# Side-chain swaps in a minibinder against an SH3b domain-containing protein

A tryptophan on one strand of the target, an SH3b domain-containing protein, marked the site studied here. It offered a broad aromatic surface among nonpolar, polar and charged neighbours, and a 91-residue minibinder was modelled against it.

Target sequence: MTPQQPFGTVVSSIGVNLRRYPSTDSVILGTLNKDAQVGLKSKVHAQDIDGNSIWYLLRDQAAWVAARHVDNTGQVPLSKDADGAG

Starting binder sequence: SEELLEAFEAQFGDPEIARRVLARGFREFGIDPKTAIKEVIELAKNDYALRITDSDGNVYYFMPADDGYVNIFRSDAKTGKIRVLTIPYLQ

Predicted complex (target, then binder):
Amino acid sequence: MTPQQPFGTVVSSIGVNLRRYPSTDSVILGTLNKDAQVGLKSKVHAQDIDGNSIWYLLRDQAAWVAARHVDNTGQVPLSKDADGAG
Amino acid sequence: SEELLEAFEAQFGDPEIARRVLARGFREFGIDPKTAIKEVIELAKNDYALRITDSDGNVYYFMPADDGYVNIFRSDAKTGKIRVLTIPYLQ
Repeated sequence: MTPQQPFGTVVSSIGVNLRRYPSTDSVILGTLNKDAQVGLKSKVHAQDIDGNSIWYLLRDQAAWVAARHVDNTGQVPLSKDADGAG
Repeated sequence: SEELLEAFEAQFGDPEIARRVLARGFREFGIDPKTAIKEVIELAKNDYALRITDSDGNVYYFMPADDGYVNIFRSDAKTGKIRVLTIPYLQ
């Protein structure tokens, strides 16, 4: 039961980059400033950033952010467990 | 390069497993292996992804994870929308 969709809050003082795929090799699509809030659709294990290999797929835009820089407010399903139907 | 492809495939622990996962991913997305462009990307030390570009320009990233799954991220050529397909490779 997920009556409330999770969101994330950027906790990095320098913000976080939005990436096309979950790696720092990816093109940067944009940035979010500290305290910005975004909907989180799902998560995957991908590139390790400072000991954290989780990356979040954003709900309302086609981009990934490293979880290292984001606090979440609820359970975020793994992409394999989430319905990827658009 | 062939050396980089071998490094990517070694992440699966067994060449046969790598072949089956790639074949399944190509089949699931309808990618023609004869026309697809394959590029290995070193993401970090000992961490490789395979980037596939199909004849329509869609881009796919096959990224093995340490949880026994490979994630395949597709970016649509026209819209940029992302699809994720996750395939187990450890039994």

Every structure and every effect on binding described below was predicted by computation, and none was measured.

In the starting model, binder Phe73, Ile82 and Val84 gathered around that tryptophan, target Trp64. Binder Tyr61 lay against target Tyr21, binder Ala65 and Asp67 against target His45, and binder Tyr69 and Thr86 against target Lys80. Each candidate was made from the best design so far, called the incumbent, and compared with it.

## 1. Aspartate 47 to glutamine and valine 84 to leucine

Swapping binder aspartate 47 to glutamine on strand 2 and valine 84 to leucine on strand 5 improved the modelled interface greatly. Asp47 had only grazed target Gln47. The longer, neutral glutamine rested against that residue and hydrogen-bonded to the backbone of target Ala46 and Asp48, while binder Leu43 gained a backbone hydrogen bond to target Gln47.

Val84 had sat against target Trp64 and Ser79, whereas Leu84 only brushed target Val44 and Ser79. Binder Ile41 also lost target Asp25, and binder Ile82 lost target Ala62 and Trp64. The new hydrogen bonds seemed the likelier source of the gain, although neither swap was made alone. Both were carried forward in the new incumbent.

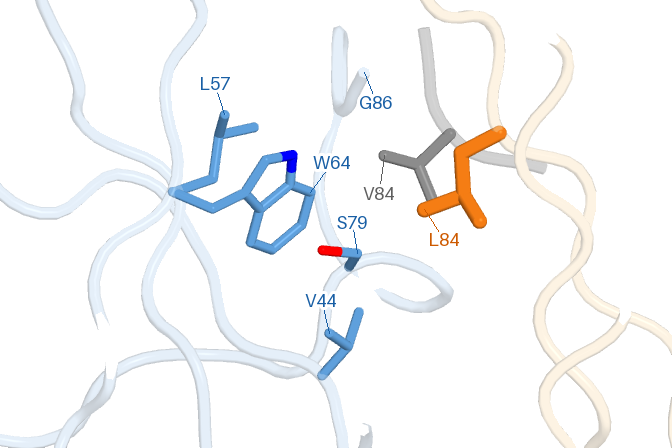
Binder valine 84 to leucine, with the old side chain in gray, the new one in orange and target residues, including Val44, Trp64 and Ser79, in blue. Here and below, any dashes link polar atoms that lie close in one sampled model; a bond that most other predictions lack is treated as absent in the text.

## 2. Glycine 13 to lysine and methionine 63 to leucine

With binder glycine 13 changed to lysine and methionine 63 to leucine, the candidate came out behind in the prediction. Loop position 13 had no lasting contact with the target in either form. On strand 3, Met63 had lightly touched target Tyr21, Pro22, Ser23 and Ala46, and the shorter, branched leucine reached only Pro22 and Ala46. Either that reduced reach or the loss of a flexible glycine could have been responsible.

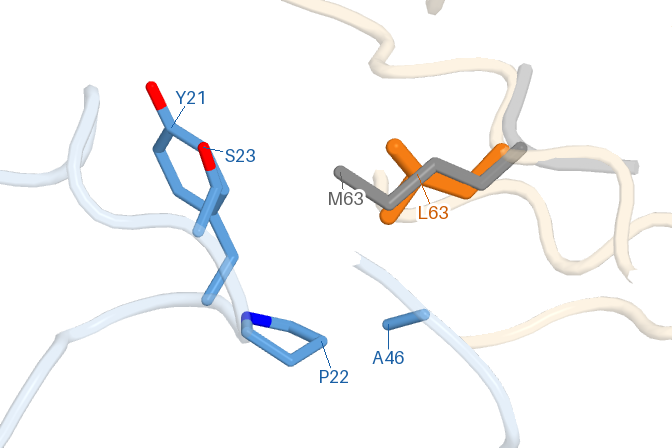
Binder methionine 63 to leucine, beside target Tyr21, Pro22, Ser23 and Ala46.

## 3. Leucine 43 to threonine and tyrosine 61 to isoleucine

Binder leucine 43 went to threonine and tyrosine 61 to isoleucine, and the modelled interface deteriorated. On strand 1, Thr43 preserved both the contact and the backbone hydrogen bond with target Gln47. On strand 3, Ile61 still touched target Tyr21 but had no polar group to keep tyrosine's hydrogen bond, a plausible cost. Gains elsewhere did not compensate: binder Ile41 met target Asp25, binder Met63 met target Ala46, and binder Asp66 hydrogen-bonded to target His45.

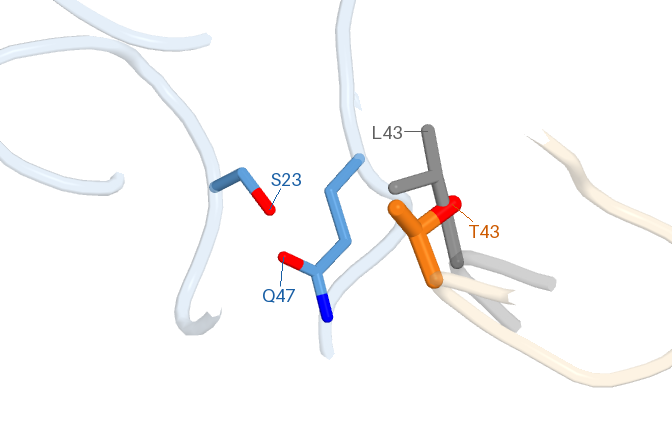
Binder leucine 43 to threonine, with target Ser23 and Gln47.

## 4. Methionine 63 to leucine and aspartate 67 to histidine

Pairing binder methionine 63 to leucine with aspartate 67 to histidine put the candidate far behind in the prediction. The binder could no longer be placed reliably, so its new contacts were unknown. In the incumbent, loop residue Asp67 had leaned on target His45. Because Leu63 had allowed a defined pose in candidate 2, suspicion fell on the bulkier histidine or on the combination.

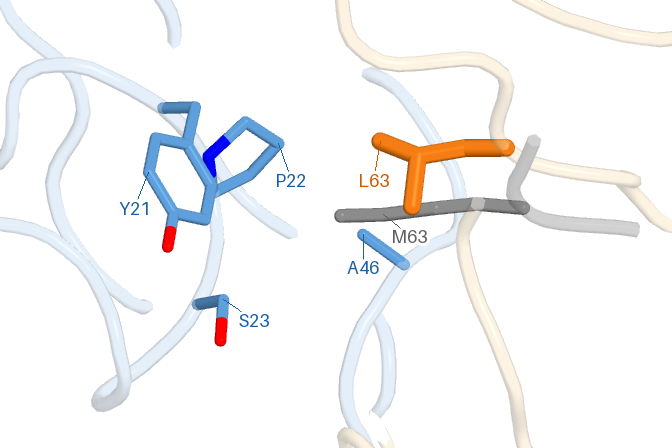
Binder methionine 63 to leucine, shown with target Tyr21, Pro22, Ser23 and Ala46.

## 5. Glutamine 47 to asparagine

The single swap of binder glutamine 47 to asparagine made the modelled interface deteriorate sharply, leaving no trustworthy pose. Asparagine has the same amide on a chain one carbon shorter. The result suggested that the amide needed glutamine's full length to reach the backbone of target Ala46 and Asp48.

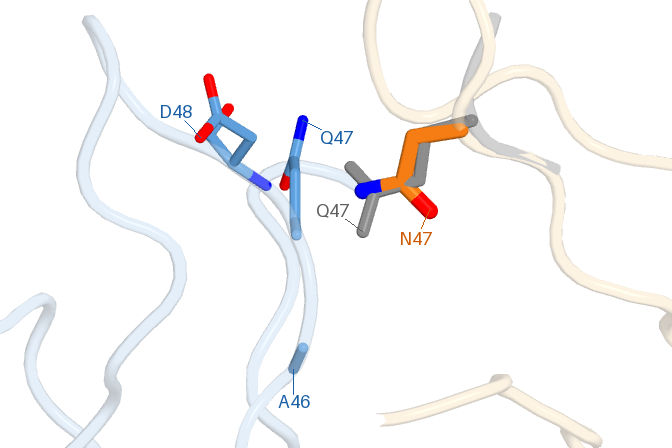
Binder glutamine 47 to asparagine, laid onto the incumbent's pose beside target Ala46, Gln47 and Asp48.

## 6. Glutamine 47 to lysine

Changing binder glutamine 47 to lysine left the candidate far behind in the prediction, with its placement uncertain. Lysine had ample length, and its charge might have suited target Asp48. Its amine can only donate hydrogen bonds, however, whereas an amide can also accept them, so it probably matched the target backbone poorly.

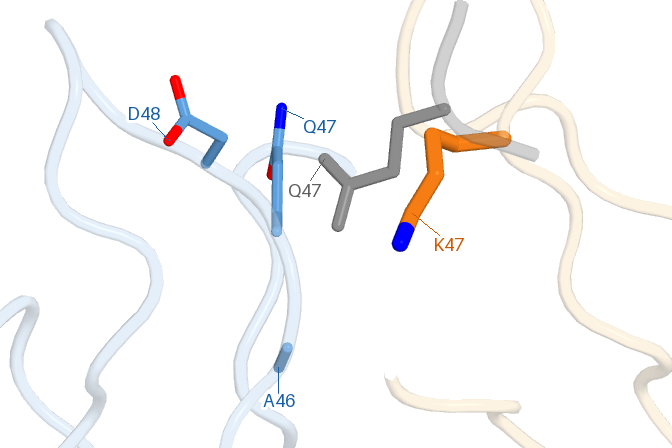
Binder glutamine 47 to lysine, with target Ala46, Gln47 and Asp48.

## 7. Tyrosine 61 to glutamine and phenylalanine 73 to isoleucine

When binder tyrosine 61 was swapped to glutamine and phenylalanine 73 to isoleucine, the modelled interface deteriorated severely. Gln61 touched target Tyr21 without hydrogen-bonding to it. On strand 4, Ile73 kept target Pro22 and Trp64 but lost Tyr21. The binder shifted, bringing its Val59 onto target Tyr21 and its Met63 onto target Pro22 and Ala46, while its Ile82 left target Arg20. Removing two aromatic rings may have changed how the sheet was seated, but their effects could not be separated.

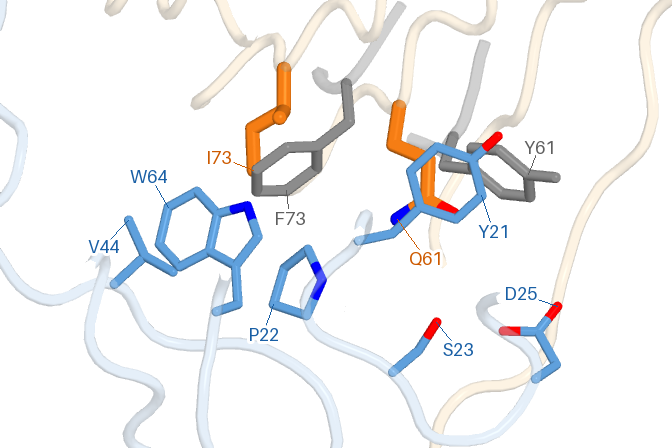
Binder phenylalanine 73 to isoleucine and tyrosine 61 to glutamine, among target residues including Tyr21, Pro22 and Trp64.

## 8. Leucine 43 to glutamine and glutamine 47 to valine

The candidate combining binder leucine 43 to glutamine and glutamine 47 to valine finished far behind in the prediction. No dependable arrangement of the chains emerged. Both original residues had lain against target Gln47, and valine's side chain could not replace the hydrogen bonds to the neighbouring target backbone. That loss fitted the other results at binder position 47, though Gln43 may have contributed.

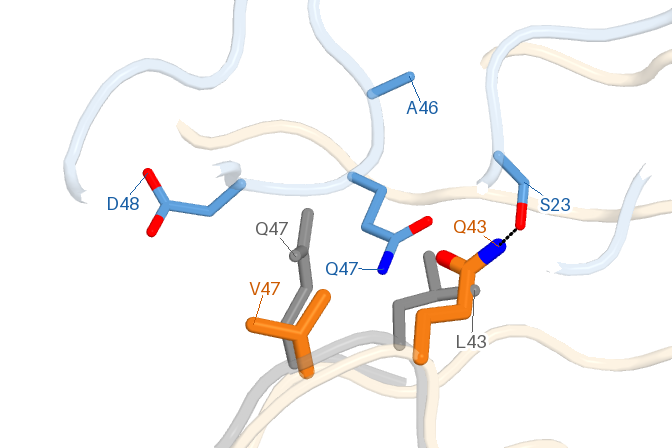
Binder leucine 43 to glutamine and glutamine 47 to valine, near target Ser23, Ala46, Gln47 and Asp48.

## 9. Isoleucine 82 to leucine

After binder isoleucine 82 was changed to leucine, the modelled interface deteriorated. From strand 5, isoleucine had touched both target Arg20 and Tyr21, whereas leucine retained only Tyr21. The two side chains are the same size, so the position of the branch probably determined the fit against the arginine.

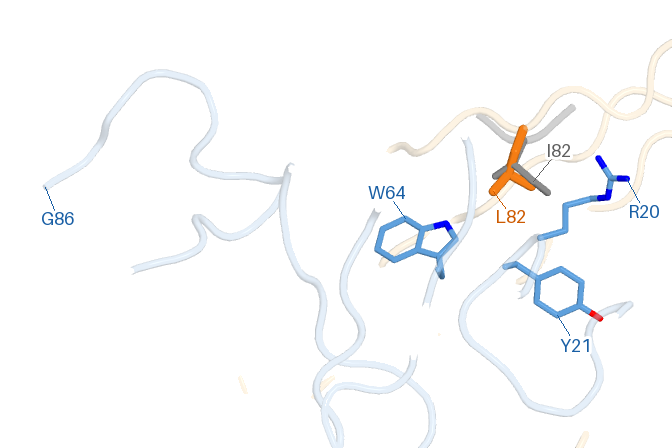
Binder isoleucine 82 to leucine, with target residues including Arg20, Tyr21 and Trp64.

## 10. Glutamine 47 to arginine and phenylalanine 73 to methionine

Swaps of binder glutamine 47 to arginine and phenylalanine 73 to methionine together sent the candidate far behind in the prediction. Its pose was unresolved. The pair removed both the amide that bonded to the target backbone and the ring that covered target Tyr21, Pro22 and Trp64, so this candidate could not show which loss mattered more.

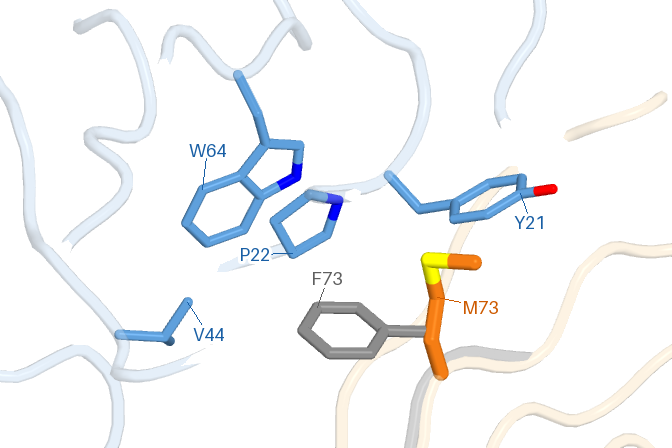
Binder phenylalanine 73 to methionine, overlaid on the incumbent's pose with target Tyr21, Pro22, Val44 and Trp64.

## 11. Tyrosine 61 to leucine and methionine 63 to glutamine

Two swaps on binder strand 3, tyrosine 61 to leucine and methionine 63 to glutamine, caused the modelled interface to deteriorate. Gln63 settled against target Ala46, and binder Asp66 gained a hydrogen bond to target His45. Leu61 stayed in contact with target Tyr21 but lost the hydrogen bond. As in candidates 3 and 7, this pointed to a role for that bond without isolating it.

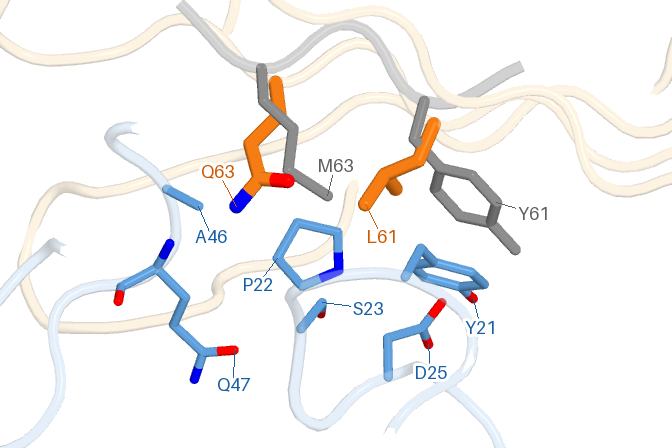
Binder methionine 63 to glutamine and tyrosine 61 to leucine, with target residues including Tyr21, Pro22 and Ala46.

## 12. Phenylalanine 73 to tryptophan

Enlarging binder phenylalanine 73 to tryptophan left the candidate far behind in the prediction. The larger ring kept target Tyr21, Pro22 and Trp64 and added Val44, so the contacts did not explain the result. Crowding was one possibility, and touching more of the target was evidently no guarantee of a better model.

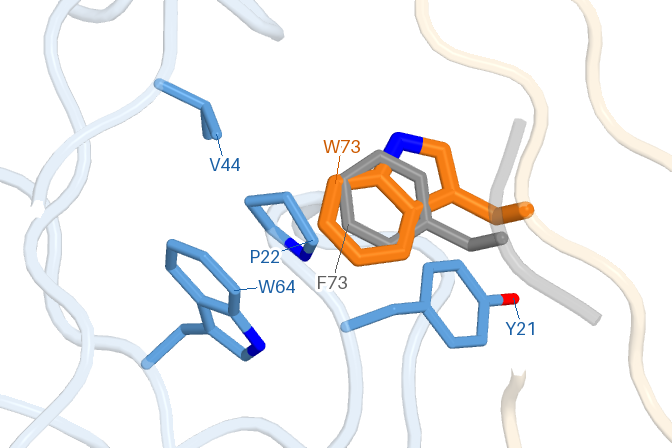
Binder phenylalanine 73 to tryptophan, against target Tyr21, Pro22, Val44 and Trp64.

## 13. Leucine 84 to aspartate

With binder leucine 84 swapped to aspartate, the modelled interface deteriorated greatly and the binder had no convincing placement. Leucine had made only glancing contact with target Val44 and Ser79, so lost packing seemed an insufficient explanation. A carboxylate may have been costly to shield from water beside the valine, and aspartate also tends to suit strands poorly.

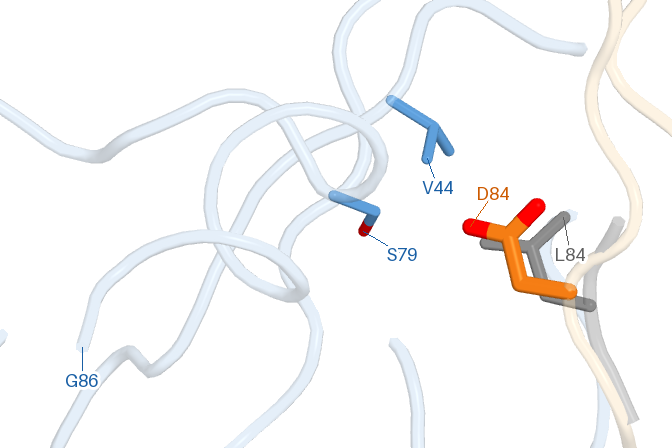
Binder leucine 84 to aspartate, near target Val44, Ser79 and Gly86.

## 14. Alanine 44 to asparagine and aspartate 66 to serine

Changing binder alanine 44 to asparagine and aspartate 66 to serine produced a candidate about level with the incumbent in the prediction. On strand 1, Asn44 turned a faint contact with target Asp48 into a hydrogen bond to its backbone, and binder Ile41 regained target Asp25. In the loop, Ser66 lost aspartate's light touch on target His45. The effects may have cancelled or may each have been small, and neither swap was kept.

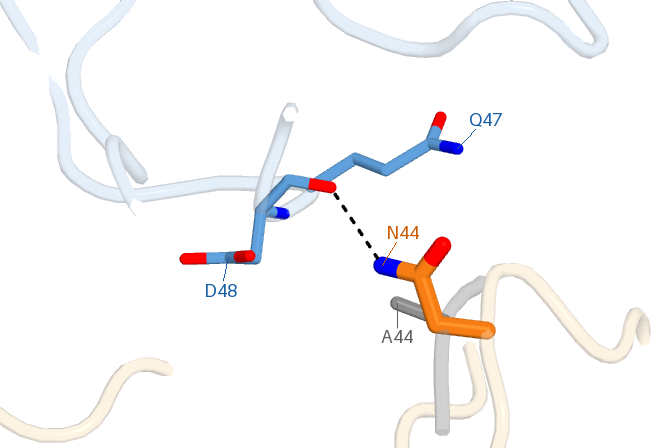
Binder alanine 44 to asparagine, beside target Gln47 and Asp48.

## 15. Glutamine 47 to arginine

Made alone, the swap of binder glutamine 47 to arginine came out far behind in the prediction. No reliable pose was found, showing that this part of candidate 10 was enough to unsettle the model. As with lysine, a long, positive side chain apparently could not reproduce the amide's bonds to the backbone of target Ala46 and Asp48.

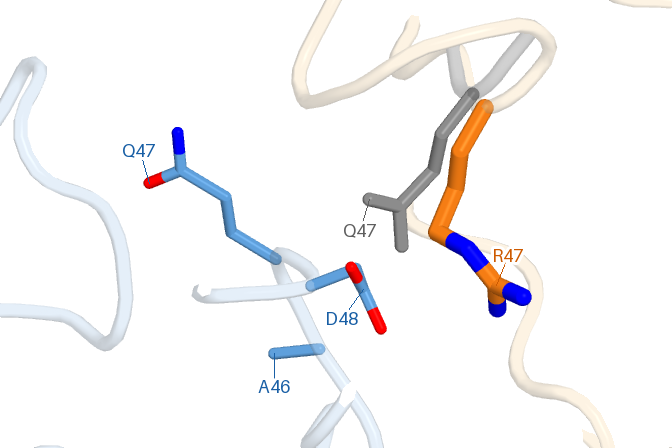
Binder glutamine 47 to arginine, superimposed on the incumbent's pose with target Ala46, Gln47 and Asp48.

## 16. Tyrosine 61 to arginine

Binder tyrosine 61 was swapped to arginine, and the modelled interface improved. Like tyrosine, Arg61 both lay against target Tyr21 and hydrogen-bonded to it, roles that suit a long side chain with a flat, polar end. Binder Met63 also settled onto target Ala46, and binder Asp66 hydrogen-bonded to target His45. Those two gains had also appeared in candidate 3, which fell behind, so they explained the result only partly at best. This candidate became the incumbent.

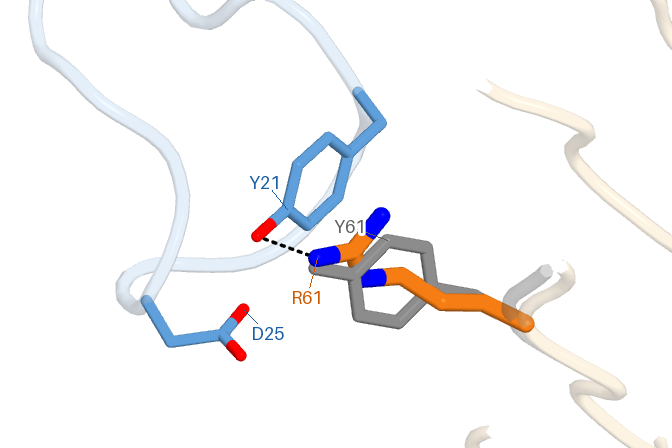
Binder tyrosine 61 to arginine, with target Tyr21 and Asp25.

## 17. Serine 75 to arginine and threonine 86 to phenylalanine

The candidate carrying binder serine 75 to arginine and threonine 86 to phenylalanine came out behind in the prediction. On strand 4, Ser75 had made no persistent contact, whereas Arg75 pressed against target Arg20 and brought two positive charges together. On strand 5, Phe86 kept threonine's contact with target Lys80 and added Val44 and Ser79.

Binder Ile41 and Leu43 gained contact with target Asp25, and binder Arg61 formed a salt bridge with it. However, binder Leu43 lost its backbone bond to target Gln47, and binder Gln47 lost both its contact with that residue and its bond to target Ala46. These losses and the charge repulsion probably outweighed the gains, although neither swap could be singled out.

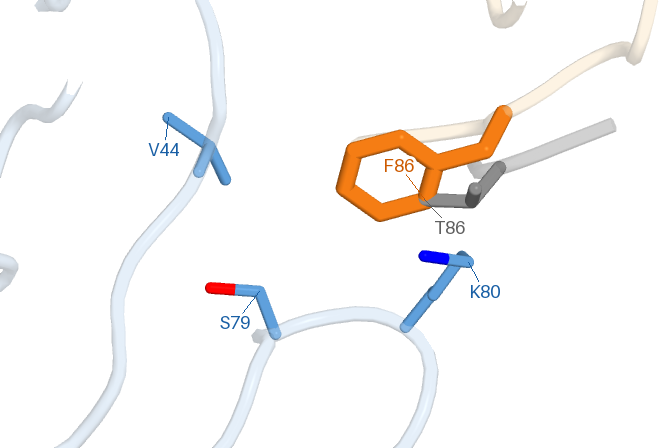
Binder threonine 86 to phenylalanine, beside target Val44, Ser79 and Lys80.

## The final design and what the predictions favored

Candidate 16 was the best design overall, with a confidently modelled interface that came out far ahead of the start. It carried aspartate 47 to glutamine, tyrosine 61 to arginine and valine 84 to leucine.

Final binder sequence: SEELLEAFEAQFGDPEIARRVLARGFREFGIDPKTAIKEVIELAKNQYALRITDSDGNVYRFMPADDGYVNIFRSDAKTGKIRLLTIPYLQ

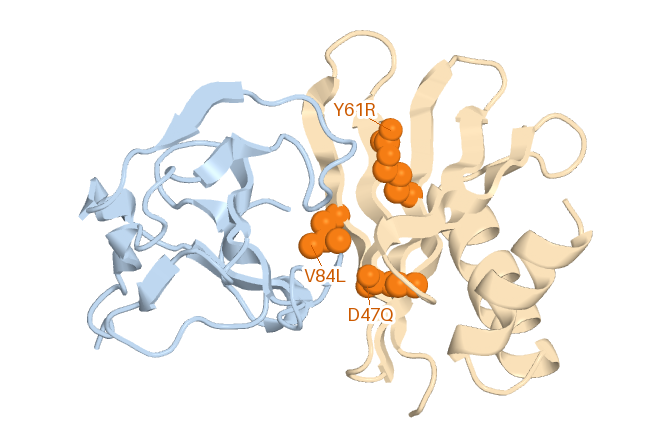
The whole final complex, with the target in pale blue, the binder in pale orange and the side chains that differ from the start as orange spheres.

The predictions most clearly favored glutamine at binder position 47, where its amide reached the backbone of target Ala46 and Asp48, alongside the backbone bond from binder Leu43 to target Gln47. At binder position 61 they favored a side chain that both touched and hydrogen-bonded to target Tyr21, with arginine ahead of tyrosine. The preferred nonpolar binder residues were Phe73 against target Pro22, Val44 and Trp64, Ile82 against target Arg20, and leucine over aspartate at 84. Binder residues 65 to 67 met target His45, and binder Tyr69 and Thr86 met target Lys80, but none was tested alone.

The changes to avoid, according to the models, were shorter or charged side chains at binder position 47, tryptophan at 73, leucine at 82 and aspartate at 84. Paired swaps also cautioned against removing the ring at 73 or placing a positive charge beside target Arg20. Extra contacts brought no predicted benefit when the hydrogen bonds from binder positions 47 or 61 were lost along the way.